Student: Which surface of the target does this binder cover?

Tutor: The target is an anti-sigma factor antagonist from Actinoplanes. The binder, a nanobody, lies along its N-terminal strand and the neighbouring helix. Every structure and binding outcome here is computed, and none is measured.

Student: So the target sequence is: MIELSAGPAGVTRVSVTGEIDMDSSDELAAALRDAAERAGTRTVVVDFAGVTFCDSSGIRVLDEAYALTARRRIALQLVRVQPQVRRVLEIVGMTALLTHA

And the starting nanobody, our first template, is: EVQLLESGGGLVQAGDSLRLSCAASGRTLSRYRVGWFRQAPGKEREFVAAIRWDSNVFYYADSVKGRFTISRDNAKNTVYLQMNSLKPEDTAIYYCAAVPVDGYSIYFTPEDADYWGQGTQVTVSS

Here is the predicted structure of the unmutated complex.
């Protein structure tokens, strides 16, 4: 399940719940593209509190979203990442998305 | 052509709940977001909530997030808006709308909608 909402100051929030795998990664890709392309977005904050598993297809989607947002001068941040998912993201080198701010 | 038929509006008190329905008929909406806009007296029509017809991606205005829930019943071609913890500022005519999905359009503006319902009045008294 993926929810987008527009916040103040150019923030678009994307909340994700469940497992990210081959069956769900396309929905995540569509949501991140929609967030990045919404008029007025300066920052996309992806809330991963409900994400229990993220495989290689999910990692590819995050990598592509990072490239897309960078080209548009939009910040992409993951927040509330569960420890097991955080370890996977750190191992594959996606630490830029794992800010504490 | 698509017809959108709203129902469920009414007069309630602050703190109450209402459920709006939007039944769609006609062609498939597989490349649309279907959802709700509202217009309060003296204000411009504003986005409330929408759902992609073909996936589990949901969109909410910040002012309603956490209080309103949009959902879809594909078997009935119907979109629902569950409105909880209603406030007087939620008073408006609520319009169902179908907005095309593309990679470059503005997603939350009334000008992009291809189809509109007639609207249903929601009045929240204090």
């Amino acid at each position: 399940m993926i929810e987008l909402s527009a916040g103040p100051a150019g923030v678009t929030r994307v909340s994700v719940t469940g497992e990210i795998d081959m069956d769900s990664s396309d929905e995540l890709a569509a949501a991140l593209r929609d967030a990045a392309e919404r008029a007025g977005t300066r920052t996309v904050v992806v809330d991963f509190a409900g994400v229990t598993f993220c495989d290689s297809s999910g990692i590819r989607v995050l990598d592509e979203a990072y490239a897309l947002t960078a080209r548009r001068r939009i910040a992409l941040q993951l927040v509330r990442v569960q420890p097991q998912v955080r370890r996977v993201l750190e191992i594959v080198g996606m630490t830029a998305l794992l800010t504490h701010a | 052509e698509v017809q959108l038929l709203e129902s469920g509006g009414g007069l309630v008190q602050a703190g109450d709940s209402l459920r709006l329905s939007c039944a769609a008929s006609g062609r498939t909406l597989s490349r649309y977001r279907v959802g709700w806009f509202r217009q309060a007296p003296g204000k411009e029509r504003e986005f409330v909530a929408a759902i992609r017809w073909d996936s589990n991606v949901f969109y909410y205005a910040d002012s309603v997030k956490g209080r309103f829930t949009i959902s879809r019943d594909n078997a009935k071609n119907t979109v629902y808006l569950q409105m909880n913890s209603l406030k007087p500022e939620d008073t408006a005519i609520y319009y169902c709308a179908a907005v095309p999905v593309d990679g470059y359009s503005i997603y939350f503006t009334p000008e992009d909608a291809d189809y509109w319902g007639q609207g249903t009045q929601v009045t929240v008294s204090s």

Tutor: Yes. Numbering is sequential along each chain, with no antibody scheme. All mutations are in the binder, and each mutant is compared with the template, the best design so far.

Student: True or false: leucine in place of Asp102, with tyrosine in place of Gly103, changes binding very little.

Tutor: False; predicted binding deteriorates. In the template's CDR3, Asp102 has no lasting contact and Gly103 only grazes target Glu37. The mutant cannot be placed reliably on the target, and such sparse contacts don't explain why.

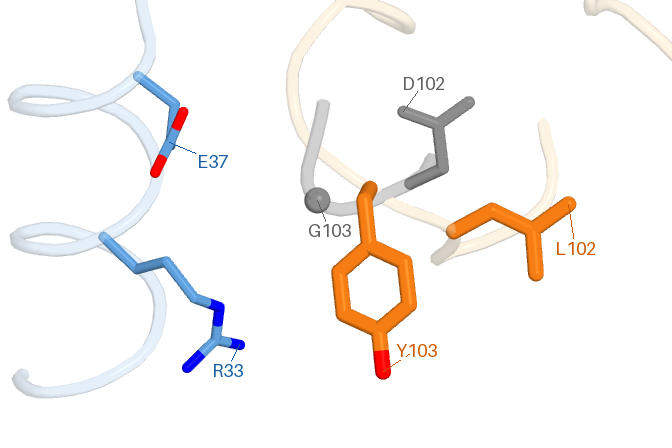
Leucine in place of Asp102 and tyrosine in place of Gly103, near target Arg33 and Glu37, with old side chains gray, new ones orange and target residues blue. Dashes in these pictures mark polar contacts in a single prediction; the description keeps to bonds found in a majority of the models.

Student: How would glycine in place of Asn56 change the interaction?

Tutor: It is predicted to weaken it. Asn56, in CDR2, makes backbone hydrogen bonds with target Ile2 and Glu27, while the mutant has no dependable bound position. Glycine could make those bonds too, so its flexibility may be the problem.

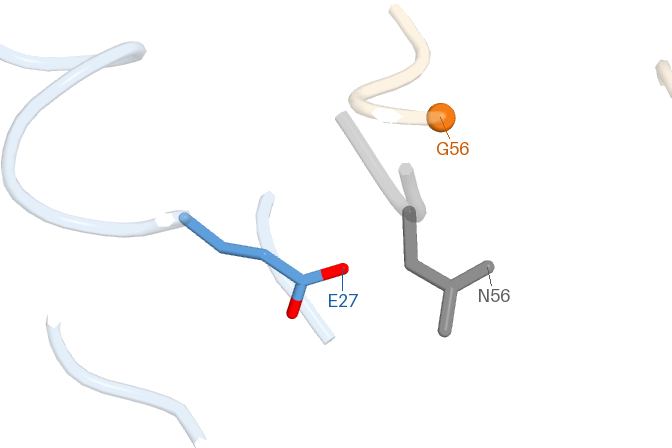
Glycine in place of Asn56, beside target Glu27.

Student: Is the binder worse with asparagine in place of Arg52 and glycine in place of Tyr104?

Tutor: Yes, it is expected to bind worse. Arg52, in CDR2, forms a salt bridge with target Asp34, despite the target's positive Arg33 nearby. Tyr104, in CDR3, brushes target Glu37 and Arg72. The mutant's placement is uncertain. Losing the bridge is a plausible cause, but the two mutations can't be separated.

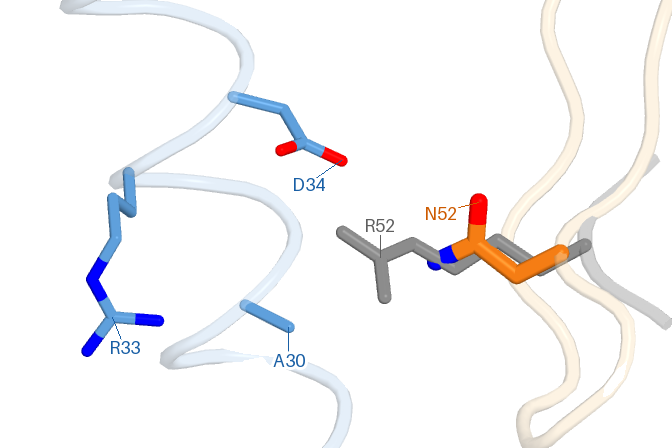
Asparagine in place of Arg52, near target Ala30, Arg33 and Asp34.

Student: Hypothetically, would isoleucine in place of Val57 make binding worse or better?

Tutor: Better, by prediction, and this becomes the template. Val57, in CDR2, rests against Glu27 and Ala31 of the target helix. Isoleucine keeps both and reaches Ala30, so its extra carbon probably fills spare room. Elsewhere, binder Arg52 is no longer close to target Arg33, and binder Phe108 loses its contact with target Arg38.

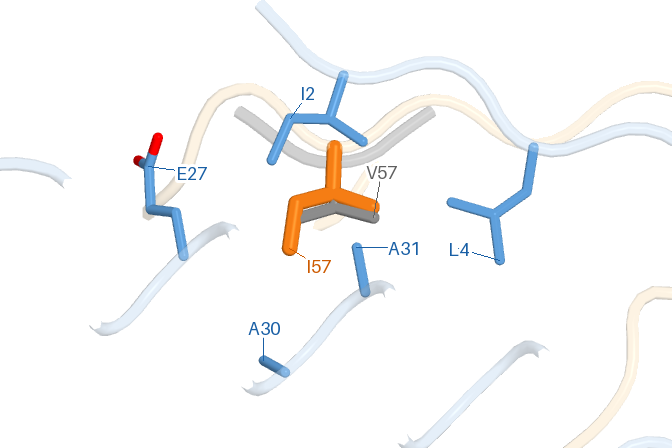
Isoleucine in place of Val57, among target Ile2, Leu4, Glu27, Ala30 and Ala31.

Student: Would lysine in place of Tyr107 hurt how the binder sticks?

Tutor: Yes, it's predicted to hurt. This CDR3 tyrosine lies against target Ala6 and Arg38, whereas lysine only skims Glu37 and Ala39. A positive charge may be unwelcome so near the target's Arg38.

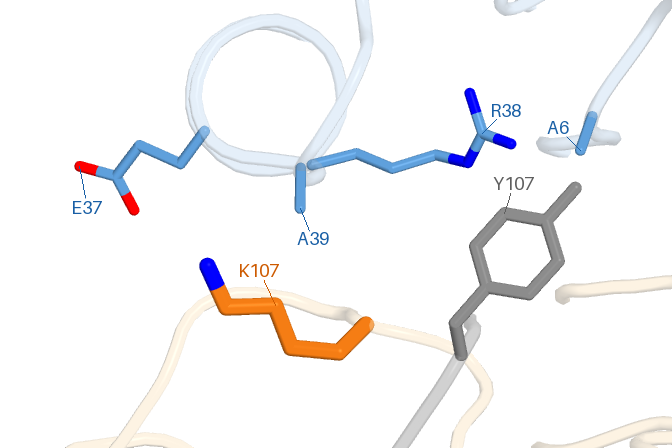
Lysine in place of Tyr107, near target Ala6, Glu37, Arg38 and Ala39.

Student: True or false: valine in place of Ile57, with leucine in place of Tyr59, makes little difference.

Tutor: False; computed binding deteriorates sharply, and no convincing complex emerges. In the template, Ile57 fits against the helix, while Tyr59, also in CDR2, touches target Leu4 and Asp34 and hydrogen-bonds to the latter. The starting design docks with valine, so suspicion falls on leucine, which lacks tyrosine's ring and hydroxyl, though both mutations may contribute.

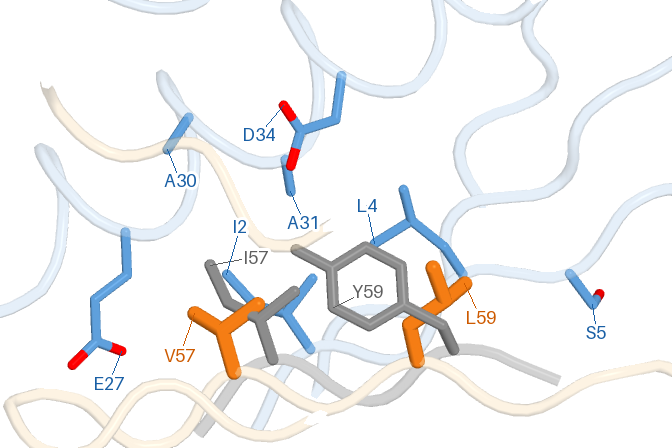
Valine in place of Ile57 and leucine in place of Tyr59, near target Leu4, Glu27, Ala31 and Asp34.

Student: How would tryptophan in place of Tyr104, with leucine in place of Tyr107, change the interaction?

Tutor: It is predicted to stay about the same, so the template stands. Tyr104 hardly reaches target Glu37, whereas tryptophan settles against Leu4, Asp34 and Arg38 and hydrogen-bonds to the Asp34 backbone. Binder Ser105 also meets target Ala39. Leucine, however, gives up tyrosine's contacts with target Ala6 and Arg38. Gains and losses may cancel.

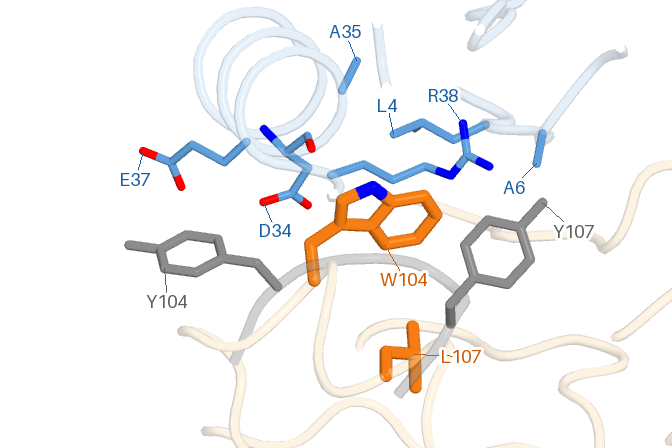
Tryptophan in place of Tyr104 and leucine in place of Tyr107, near target Leu4, Ala6, Asp34 and Arg38.

Student: Is the binder worse with leucine in place of Ile57?

Tutor: Yes, modelled binding is worse. Leucine keeps target Glu27 and Ala31 but trades Ala30 for Ile2. The two side chains are the same size, which suggests that the position of the branch matters against this helix.

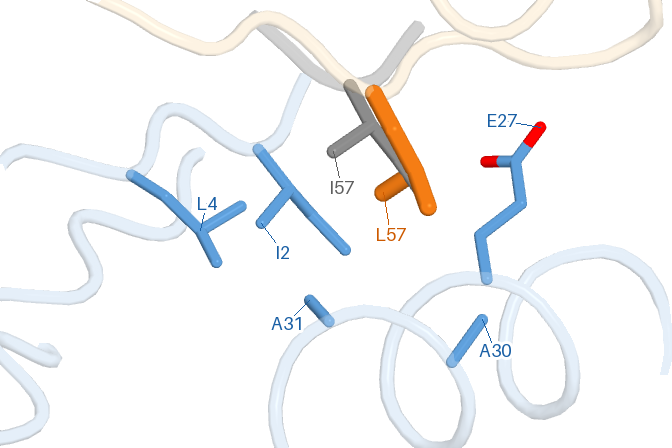
Leucine in place of Ile57, among target Ile2, Glu27, Ala30 and Ala31.

Student: Would glycine in place of Ser55, with phenylalanine in place of Tyr104, make binding worse or better?

Tutor: Far worse, the prediction says. Ser55, in CDR2, leans on target Glu27, and Tyr104 just brushes target Glu37. The mutant has no trustworthy placement. Glycine might loosen CDR2, but the missing tyrosine hydroxyl can't be ruled out.

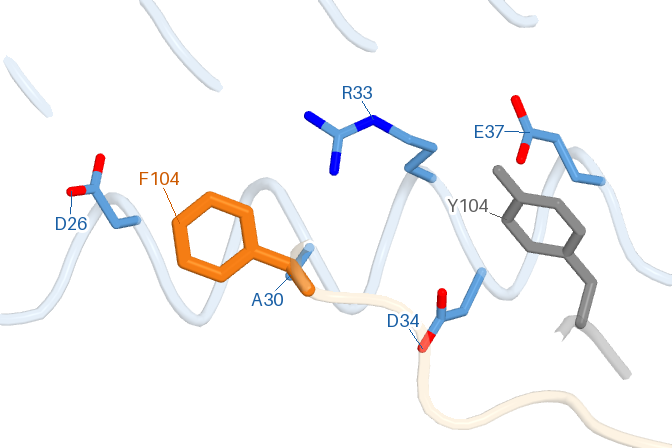
Phenylalanine in place of Tyr104, with the mutant laid onto the template's pose, near target Arg33, Asp34 and Glu37.

Student: Would arginine in place of Asn56, with phenylalanine in place of Ile106, hurt binding?

Tutor: No real effect is expected, and the template stays. Arginine preserves the backbone bonds to target Ile2 and Glu27 and adds a salt bridge with Glu27. In CDR3, Ile106 sits against target Arg38, while phenylalanine merely grazes Glu37. That loss may offset the bridge, or an exposed bridge may be worth little.

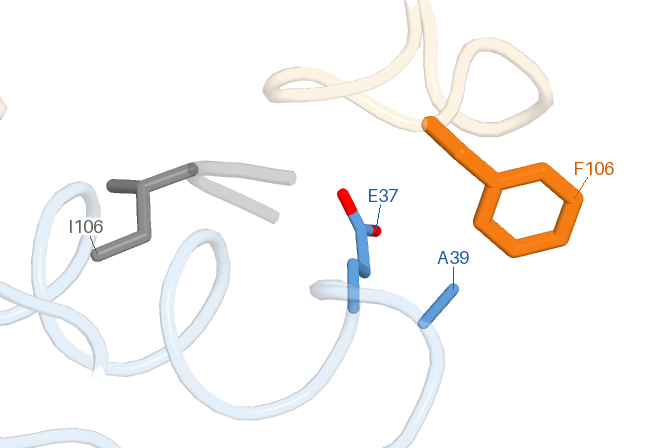
Phenylalanine in place of Ile106, with the template laid onto the mutant's pose, near target Glu37 and Ala39.

Student: True or false: tyrosine in place of Ser55 changes binding very little.

Tutor: False; predicted binding improves, and the template now takes Tyr55. Serine touches only target Glu27, but tyrosine spreads over Asp26, Glu27 and Ala30. Its broad ring probably helps by covering more of the helix.

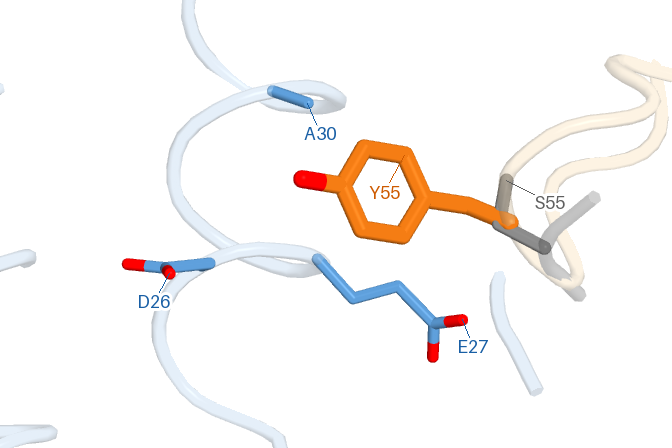
Tyrosine in place of Ser55, beside target Asp26, Glu27 and Ala30.

Student: How would methionine in place of Phe58, with proline in place of Ile106, change the interaction?

Tutor: It is predicted to strengthen it, and both are carried forward. Like phenylalanine, methionine lies against target Met1 and Glu3, its backbone hydrogen-bonded to those of Ile2 and Leu4, as between paired strands. Ile106 touches target Asp34 and Arg38 in this template, while proline makes no stable contact. The contacts don't explain the gain, and neither mutation can claim it alone.

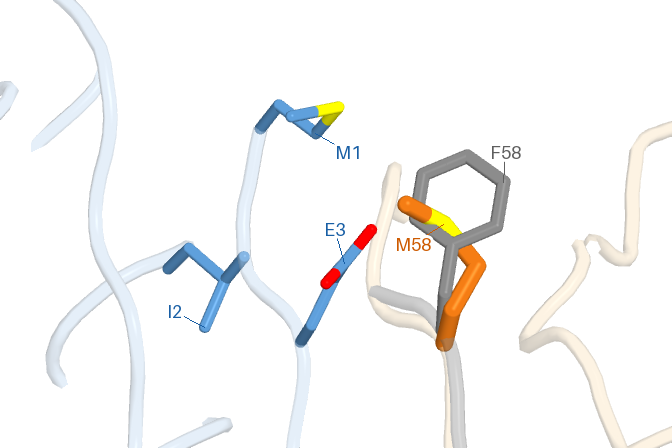
Methionine in place of Phe58, beside target Met1, Ile2 and Glu3.

Student: Is the binder worse with proline in place of its own Arg33 and aspartate in place of Tyr55?

Tutor: Yes, it is expected to bind far worse, with no credible docked arrangement. The mutations remove the salt bridge from binder Arg33, in CDR1, to target Asp34, and the ring covering target Asp26, Glu27 and Ala30. Aspartate may be repelled by that acidic patch, and proline may distort CDR1. Either could dominate.

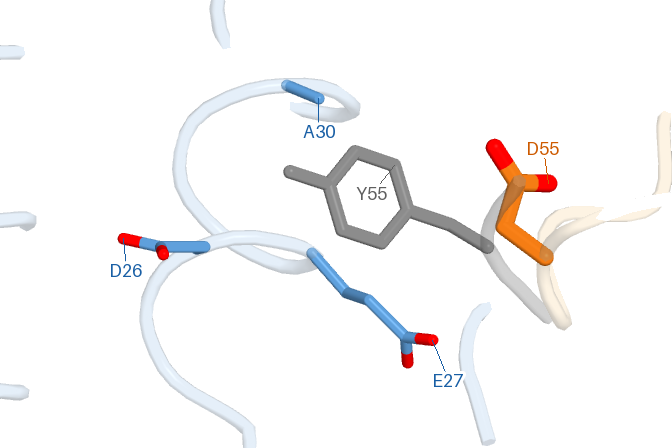
Aspartate in place of Tyr55, beside target Asp26, Glu27 and Ala30.

Student: Hypothetically, would leucine in place of Tyr55 be worse or better?

Tutor: Worse, as modelled. Leucine keeps target Glu27 but misses Asp26 and Ala30, and binder Arg52 loses its salt bridge to target Asp34. Being hydrophobic seems insufficient here without tyrosine's reach.

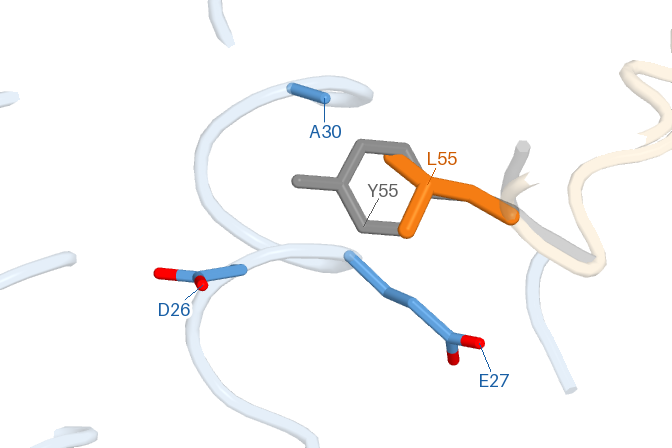
Leucine in place of Tyr55, beside target Asp26, Glu27 and Ala30.

Student: Would methionine in place of Tyr59 hurt how the binder sticks?

Tutor: Yes, it's predicted to hurt. Methionine still meets target Leu4 but loses both the packing and the hydrogen bond with Asp34. A new contact between binder Asp62 and target Ala6 apparently doesn't compensate.

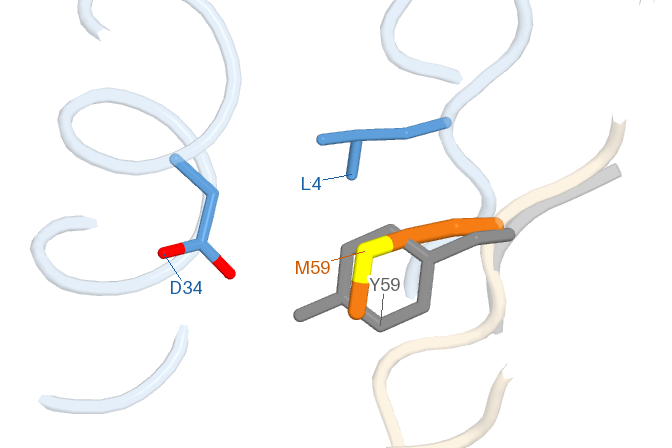
Methionine in place of Tyr59, near target Leu4 and Asp34.

Student: True or false: glutamate in place of Tyr59 leaves binding much as it is.

Tutor: False; computed binding deteriorates. Glutamate retains target Leu4 and gains a salt bridge with Arg38, but no longer engages Asp34. The backbone bond between binder Tyr60 and target Leu4 also goes. Taken with leucine and methionine, this suggests that the site needs tyrosine's ability to span strand and helix while donating a hydrogen bond.

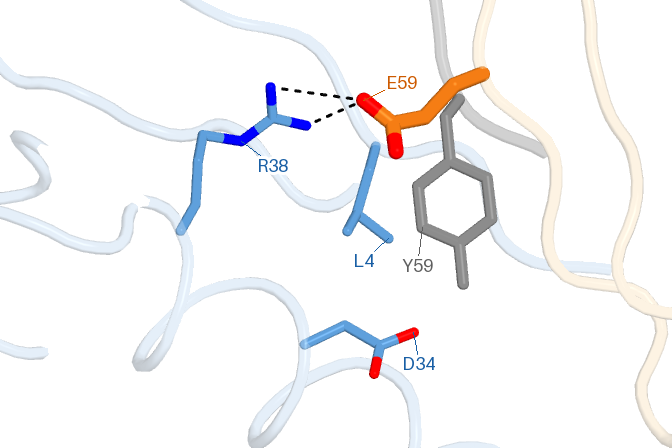
Glutamate in place of Tyr59, near target Leu4, Asp34 and Arg38.

Student: How would glutamine in place of Val99, with methionine in place of Tyr107, change the interaction?

Tutor: It is predicted to strengthen it greatly, making this the template. Position 99 has no persistent contact before or after, and methionine gives up tyrosine's contact with target Arg38. However, binder Ser105 now hydrogen-bonds to the backbone of target Glu37, and binder Pro106 rests against that residue. CDR3 may be settling differently, though which mutation drives that is unknown.

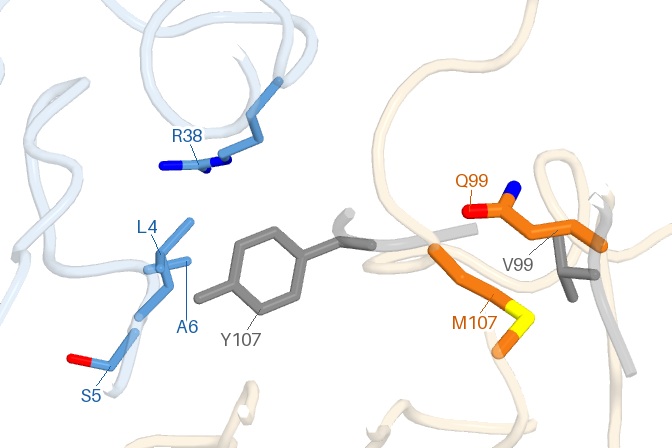
Glutamine in place of Val99 and methionine in place of Tyr107, with target Leu4, Ser5, Ala6 and Arg38.

Student: Is the binder worse with proline in place of Ile57?

Tutor: Yes, far worse by prediction. Isoleucine nestles against target Glu27, Ala30 and Ala31, whereas the mutant finds no reliable fit. Proline probably both sacrifices that packing and bends the stretch of CDR2 that pairs with the target strand.

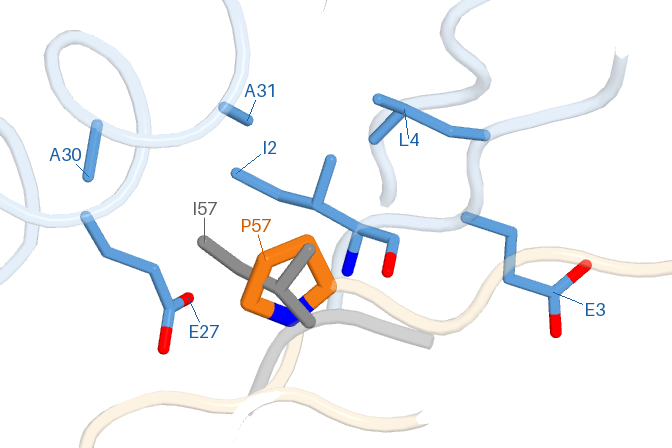
Proline in place of Ile57, with the mutant laid onto the template's pose, near target Ile2, Leu4, Glu27, Ala30 and Ala31.

Student: Which design comes out best overall?

Tutor: The one carrying Tyr55, Ile57, Met58, Gln99, Pro106 and Met107. It is predicted to bind far better than the start, with a confidently modelled interface. Its sequence is: EVQLLESGGGLVQAGDSLRLSCAASGRTLSRYRVGWFRQAPGKEREFVAAIRWDYNIMYYADSVKGRFTISRDNAKNTVYLQMNSLKPEDTAIYYCAAQPVDGYSPMFTPEDADYWGQGTQVTVSS

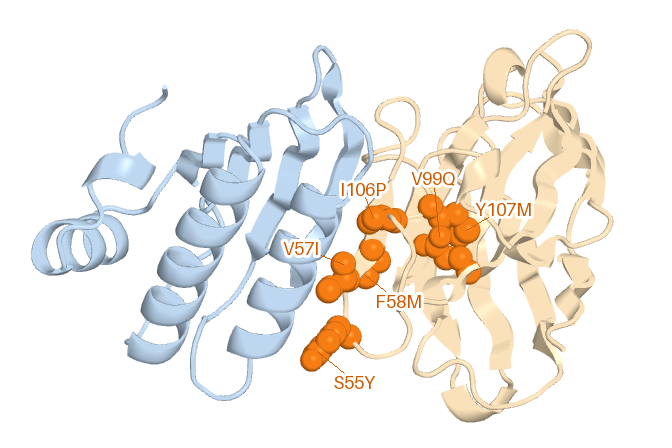
The whole final complex, with the target pale blue, the binder pale orange and side chains that differ from the start as orange spheres.

Student: So what does this target want from a binder?

Tutor: The predictions favor a backbone that pairs with the target strand at Ile2 and Leu4, through binder positions 56, 58 and 60, with some freedom of side chain at 56 and 58. Against the helix, they favor a broad ring at 55 and isoleucine's shape at 57. Target Asp34 is best served by a hydrogen bond from binder Tyr59 and salt bridges from binder Arg33 and Arg52. In CDR3, Ser105 and Pro106 meet target Glu37, and Phe108 covers target Ser5, Ala6 and Arg38, an arrangement that may depend on residues making no contact themselves.

They disfavor glycine at binder position 56, proline at 57, leucine at 55 or 57, lysine at 107, and replacements that give up the interactions with target Asp34.